Biochemist: What surface does this antibody Fv cover on its target, a restriction endonuclease type IV Mrr domain-containing protein from Bacillaceae?

The target sequence is: MNGYEFEHYLELLFNNNGIPALRTPSSGDFGADLVLEGYERVVVQAKRYKNKVGIKAVQEINSAKSYYKAHEAWVITNNFFTPQAVKLAEVTGVKLIDRNELANLILKFKKTDEVSNSG

The starting Fv is: VH: QVQLVQSGAEVKKPGASVKVSCKASGYTIANHVLNWMRQAPGQGLEWMGWIFPLLDKTTYADKFQGRVTFTLDTSISTAYMELSRLRSDDTAVYYCARTSPLGGPRKIAISIWGQGTLVTVSS VL: DVVMTQSPLSLPVTLGQPASISCRSSQSLVLVSGDNALHWYLQKPGQSPQLLIYLASNRASGVPDRFSGSGSGTDFTLKISRVEAEDVGVYYCMQTRYTPPTFGQGTKLEIK

Folding the sequences together gives this model.
């Protein structure tokens, strides 16, 4: 699964589970890949990396938070974050979703989706 | 069909607490954002906050921060709003409400409302 | 908070005549998609609010085509082409672009 396919997967995952999600007009536009349009706007950067995600992703999504006037900023990855990225996220209030948290989220969505489809 | 049914009217004294229930049917209550609103007699609508159990997120409007708690019991498909330290100006009809079950950006709009619960706060 | 201002606040209308309600926001309601996060509700006497229009101009399911919404950015309008007795109630605009979501003061529509 490449980066584009990962962004699309997340978009569908959120939309199918009651979280309106929109991809930004162009790839990485102003540092966000997705905008979640719940009652609290969330800007999301999706990182499909072979290596740990560093501080650059946190810096970019924090800047995107200001541009989109979002309430929250998230970085989601299929990998893990460097210690420096974690520290920066704590200071800036950026939410980090690593491989383990993403897996748990996907499992919650699958369980929820199965129950919803029964109706 | 998706439906939200709330508990009955309540009368409380100032300083007490009230807990309003909202029972969901026709969908899995944990799957969707549930909003709480209120409407004082003869007044407009006021958003109190929302809970999204799937992501373990809860947001309270600043005005109610520290006095309101949203909870959920998935085993009986019921959400609760508890408002503490009640004042006479908390007299209102309280609503639970949710967005449409389908479709991208259109899910922003709240479309399904409970019938409302009148809470009267009087000495 | 985003302030939503409705006018008029009271709207007496003769049956069969058109009605128009204005809603203005203190900030732009444009979403990334280009849609406007502005919705219209009708609260009939003794009832919960019901959704009429979502995203400024889209009729909710089951809403008659005599209801239409328009506008963008900060200025929005709800129109009823021909008022019927069942249209009596209070109309609210609501924005969902910003937290907290906020409502207009309401417009009470009455039959003369």
């Amino acid at each position: 699964m490449n980066g584009y396919e990962f962004e699309h997967y997340l978009e569908l995952l959120f939309n199918n589970n009651g979280i309106p999600a929109l991809r930004t007009p162009s790839s990485g536009d102003f540092g966000a890949d997705l905008v979640l349009e719940g009652y609290e706007r969330v800007v999301v950067q999706a990182k499909r990396y072979k290596n740990k995600v560093g501080i650059k992703a946190v810096q970019e999504i924090n800047s995107a938070k200001s541009y989109y006037k979002a309430h929250e900023a998230w970085v989601i990855t299929n990998n893990f974050f460097t210690p420096q990225a974690v520290k920066l996220a704590e200071v800036t209030g950026v939410k980090l979703i690593d491989r383990n948290e993403l897996a748990n989220l996907i499992l919650k969505f699958k369980k929820t989706d199965e129950v919803s489809n029964s109706g | 069909q998706v439906q939200l049914v709330q508990s009955g009217a309540e009368v409380k004294k100032p300083g007490a607490s009230v807990k309003v229930s909202c029972k969901a049917s026709g969908y899995t209550i944990a799957n969707h954002v549930l909003n709480w609103m209120r409407q004082a007699p003869g007044q407009g609508l006021e958003w109190m906050g929302w809970i999204f159990p799937l992501l373990d997120k809860t947001t309270y409007a600043d005005k109610f921060q520290g006095r309101v708690t949203f909870t959920l019991d998935t085993s009986i498909s019921t959400a609760y709003m508890e408002l503490s330290r009640l004042r006479s100006d908390d007299t209102a009809v309280y609503y639970c409400a949710r967005t449409s079950p389908l479709g991208g950006p259109r899910k922003i709009a709240i479309s399904i409302w409970g019938q409302g619960t009148l809470v009267t706060v009087s000495s | 908070d985003v302030v939503m201002t409705q006018s008029p606040l009271s709207l007496p209308v003769t049956l069969g005549q058109p009605a128009s309600i204005s809603c203005r926001s203190s900030q732009s309601l444009v979403l990334v998609s280009g849609d406007n996060a502005l919705h219209w509700y009708l609260q009939k006497p003794g009832q919960s609010p019901q959704l009429l229009i979502y995203l400024a101009s889209n009729r909710a399911s089951g809403v008659p085509d005599r209801f239409s919404g328009s506008g963008s950015g900060t200025d929005f309008t709800l129109k009823i082409s021909r008022v019927e007795a069942e249209d009596v109630g209070v109309y609210y605009c609501m924005q969902t672009r910003y937290t907290p979501p906020t409502f207009g003061q309401g417009t009470k529509l009455e039959i003369k």

Structural biologist: It covers several loops, neighbouring strands and a helix near the C-terminus. Every structure and binding effect here is computed, not measured. Numbering is sequential along each chain. Antibody residues are labelled heavy or light, and unlabelled ones are the target's.

Biochemist: Heavy L54 rests against K108, F109 and T112 in that helix. Does heavy L54W weaken or strengthen binding?

Structural biologist: It weakens predicted binding. No reliable pose emerges, but tryptophan may be too bulky to lie where leucine does.

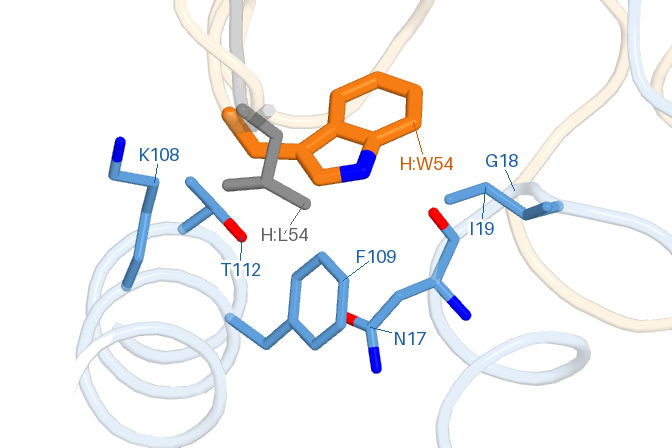
Heavy L54W, with the old side chain gray, the new one orange, and target residues including K108, F109 and T112 blue. In every panel, a dashed line is a polar contact in that particular model; the text counts only contacts that most of the models share.

Biochemist: Heavy F52 contacts I19. Any binding penalty from heavy F52Y?

Structural biologist: Yes, a predicted penalty. The geometry is uncertain, though the added hydroxyl could be costly to bury beside isoleucine.

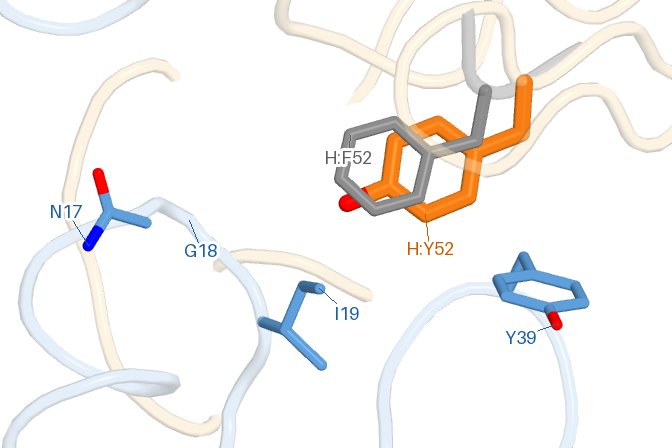
Heavy F52Y near target I19 and Y39.

Biochemist: Heavy N31 touches and hydrogen-bonds to T112. Does the heavy N31Y variant hold on more tightly?

Structural biologist: Seemingly not; its modelled grip loosens. Without a dependable pose, I can only suggest that a rigid ring suits this polar site poorly.

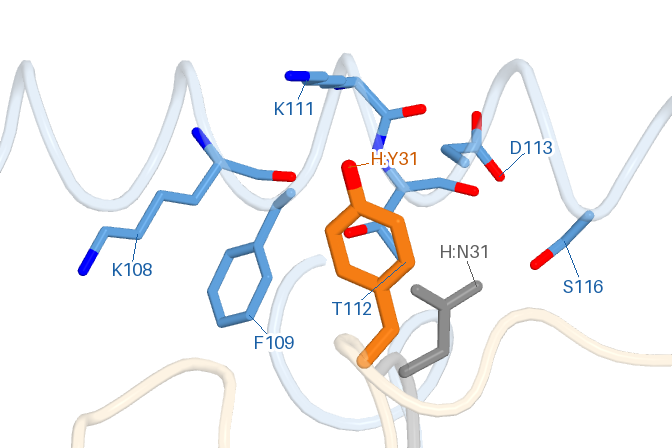
Heavy N31Y overlaid on the earlier design's pose, near target T112 and D113.

Biochemist: Heavy I108 grazes P20, E37 and Y39. True or false: heavy I108Y binds less tightly than the current lead.

Structural biologist: True, as predicted. Its placement is unresolved, and such faint original contacts don't explain the loss.

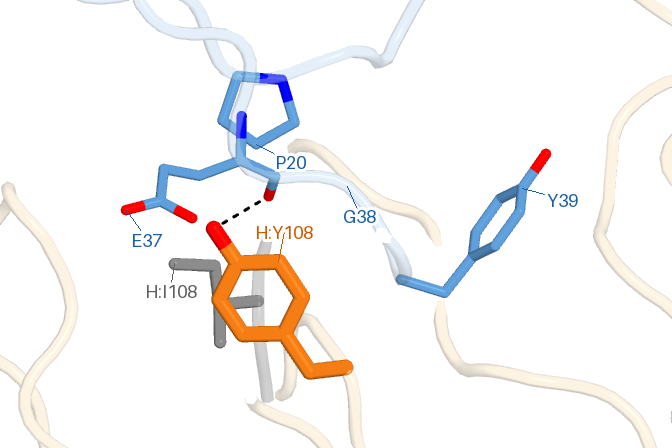
Heavy I108Y with target P20, E37, G38 and Y39.

Biochemist: Heavy I110 leans on Y39. Does heavy I110W weaken or strengthen binding?

Structural biologist: It is expected to weaken it. There is no trustworthy pose, but tryptophan might crowd the antibody residues already surrounding Y39.

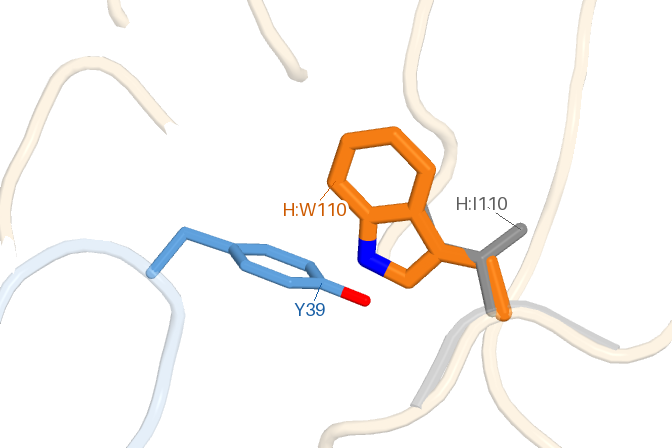
Heavy I110W overlaid on the earlier design's pose, beside target Y39.

Biochemist: Light V32 sits against V35 and Y68. Any penalty from light V32A?

Structural biologist: Yes, computed binding suffers. The new contacts are uncertain, though losing two methyl groups probably sacrifices hydrophobic packing.

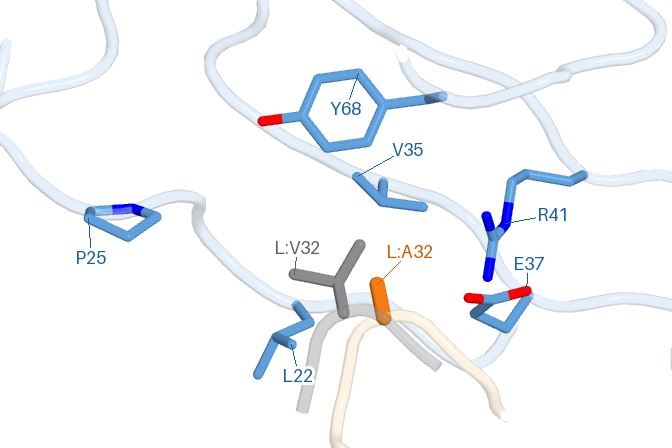
Light V32A near target L22, V35 and Y68.

Biochemist: Heavy K57 forms salt bridges with E40 and E72. Does heavy K57D give a tighter hold?

Structural biologist: Apparently not; the predicted hold slackens. The complex has no convincing arrangement, but aspartate would presumably turn attraction to both glutamates into repulsion.

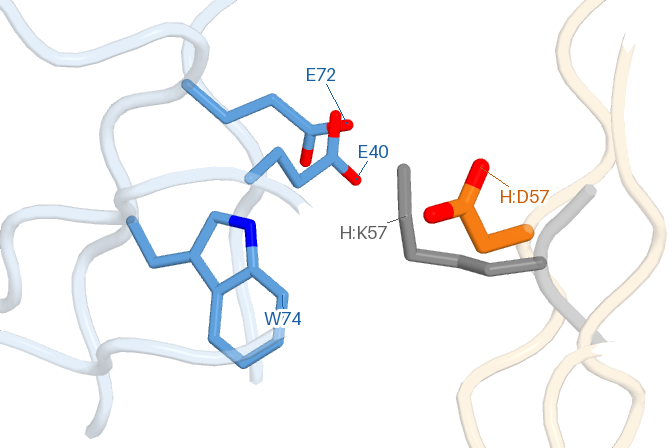
Heavy K57D with target E40, E72 and W74.

Biochemist: Back to heavy N31 and its bond to T112. True or false: heavy N31R binds less tightly than the current lead, still the starting Fv.

Structural biologist: False; it is predicted to bind more tightly and becomes the current lead. Arginine hydrogen-bonds to N17 and the N16 backbone, lies against T112 and D113, and forms a salt bridge with D113. Its reach and charge likely connect loop and helix as asparagine and tyrosine cannot. Elsewhere, heavy L55 meets F109 and heavy I108 meets G38, while heavy N35 and heavy T59 lose packing against Y39 and E40, respectively.

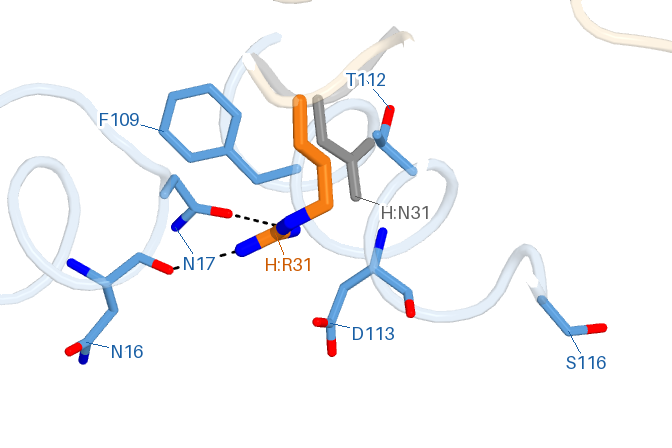
Heavy N31R among target N16, N17, T112 and D113.

Biochemist: Light S33 now only brushes L22. Does light S33Q weaken or strengthen binding?

Structural biologist: It weakens it in the model. Glutamine settles against L22 and heavy T28 reaches S116, but heavy L55 leaves F109. These shifts offer no clear explanation, and added contact need not mean improvement.

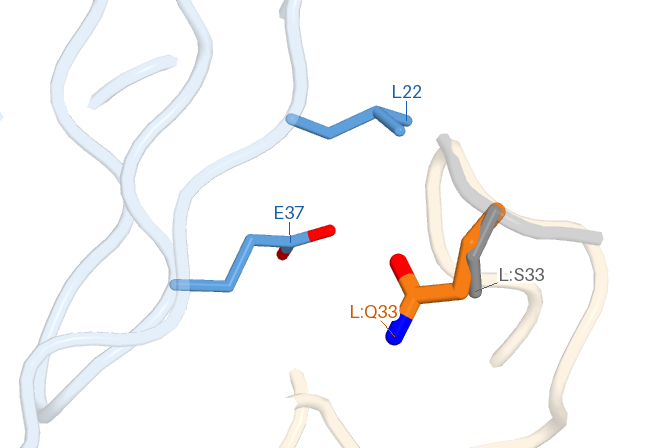
Light S33Q beside target L22 and E37.

Biochemist: Heavy D56, initially salt-bridged to K108, hardly reaches it in the current lead. Any penalty from heavy D56Y?

Structural biologist: Yes, a large predicted one. No pose is credible, but negative charge near K108 may matter even without close contact, or the ring may not fit.

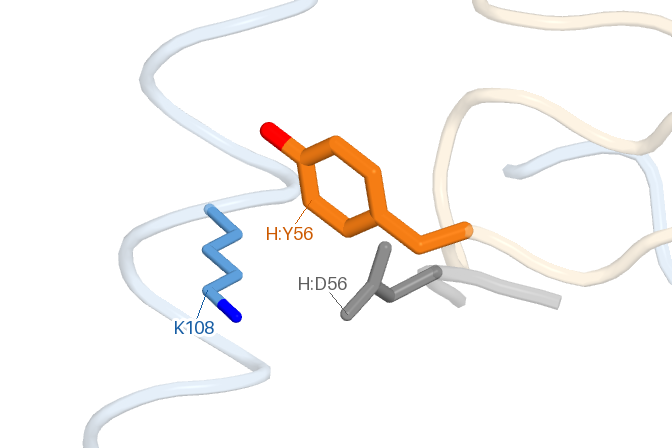
Heavy D56Y beside target K108.

Biochemist: Heavy P101 has no consistent target contact. Does the heavy P101R variant hold on more tightly?

Structural biologist: Seemingly yes, by prediction, so the mutation joins heavy N31R in the current lead. Arginine hydrogen-bonds to the N16 backbone, plausibly helping by supplying a long donor side chain that proline lacks. Heavy L55 also trades F109 for W74, and light T99 stops packing against E40.

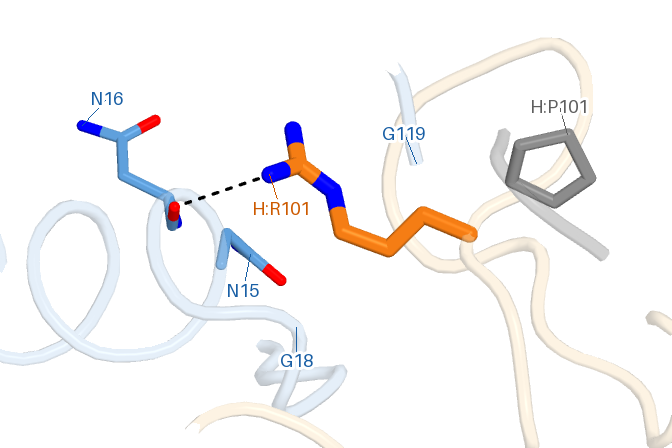
Heavy P101R near target N15, N16 and G18.

Biochemist: Heavy R31 now hydrogen-bonds to N17, T112 and the F109 backbone, and keeps its D113 salt bridge. True or false: heavy R31S binds less tightly than the current lead.

Structural biologist: True, far less tightly in the prediction, so arginine stays. Serine retains only packing against T112, although light P101 gains contact with Y39. Serine is probably too short for that network, and it lacks the charge.

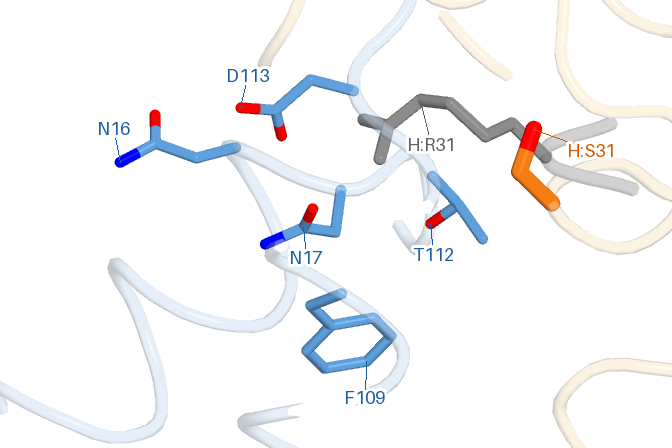
Heavy R31S among target N17, F109, T112 and D113.

Biochemist: Light P101 makes no lasting target contact in the current lead. Does light P101Y weaken or strengthen binding?

Structural biologist: It strengthens computed binding and is carried forward. Tyrosine nestles against Y39 and hydrogen-bonds to its backbone, suggesting that both ring and hydroxyl are useful here. Light T99 gains packing and a hydrogen bond with E40, while heavy L54 loses touch with K108.

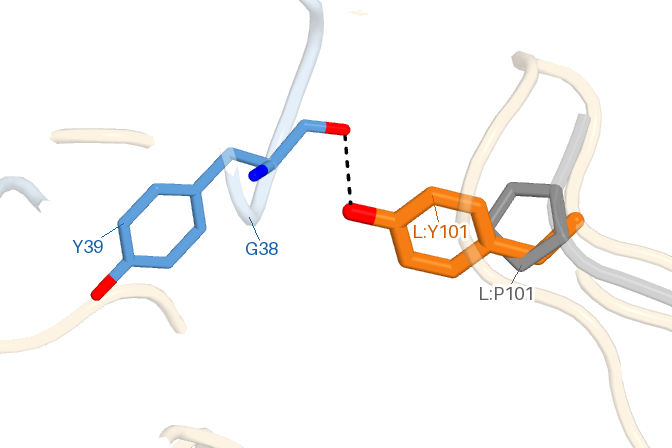
Light P101Y beside target G38 and Y39.

Biochemist: Heavy T28 just skims T112. Any penalty from heavy T28N?

Structural biologist: None predicted, and no bonus either, so the current lead stands. Asparagine hydrogen-bonds to the T112 backbone, but at the interface edge that may merely replace a bond to water.

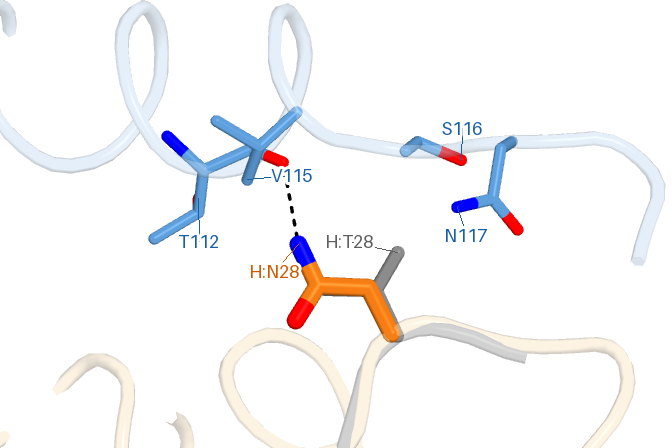
Heavy T28N near target T112, V115 and S116.

Biochemist: Which variant is best overall?

Structural biologist: The one combining heavy N31R, heavy P101R and light P101Y. It is predicted to bind far better than the start, with a confidently modelled interface.

Its sequence is: VH: QVQLVQSGAEVKKPGASVKVSCKASGYTIARHVLNWMRQAPGQGLEWMGWIFPLLDKTTYADKFQGRVTFTLDTSISTAYMELSRLRSDDTAVYYCARTSRLGGPRKIAISIWGQGTLVTVSS VL: DVVMTQSPLSLPVTLGQPASISCRSSQSLVLVSGDNALHWYLQKPGQSPQLLIYLASNRASGVPDRFSGSGSGTDFTLKISRVEAEDVGVYYCMQTRYTPYTFGQGTKLEIK

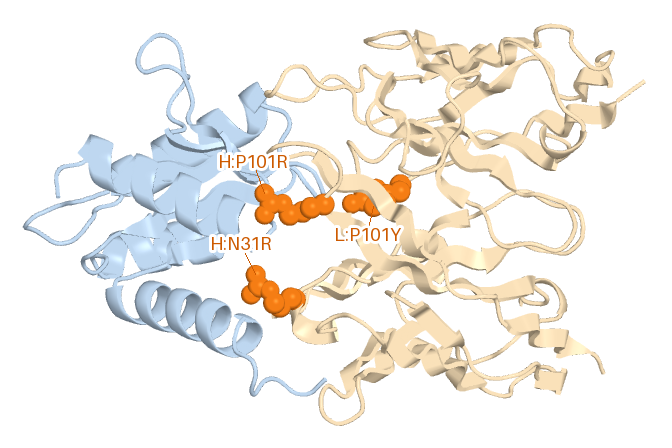
The final complex, with the target pale blue, the antibody pale orange, and side chains that differ from the start as orange spheres.

Biochemist: What does this target want from a binder?

Structural biologist: The predictions favor long, positively charged hydrogen-bond donors at two sites: heavy R31 between N17 and the helix bearing T112 and D113, and heavy R101 at the backbone around N15 and N16. They also favor complementary charges, with heavy K57 facing E40 and E72, and heavy D56 facing K108.

The loop around Y39 suits an aromatic hydrogen-bonding partner, light Y101, along with heavy I108. Hydrophobic packing comes from heavy F52 on I19, heavy L54 on F109, and light V32 on L22 and V35.

The predictions argue against shrinking heavy R31 or light V32, reversing the charge of heavy K57, and lengthening light S33 to glutamine. They also disfavor tryptophan in place of heavy L54 or heavy I110, and tyrosine at heavy positions 31, 52, 108 and especially 56.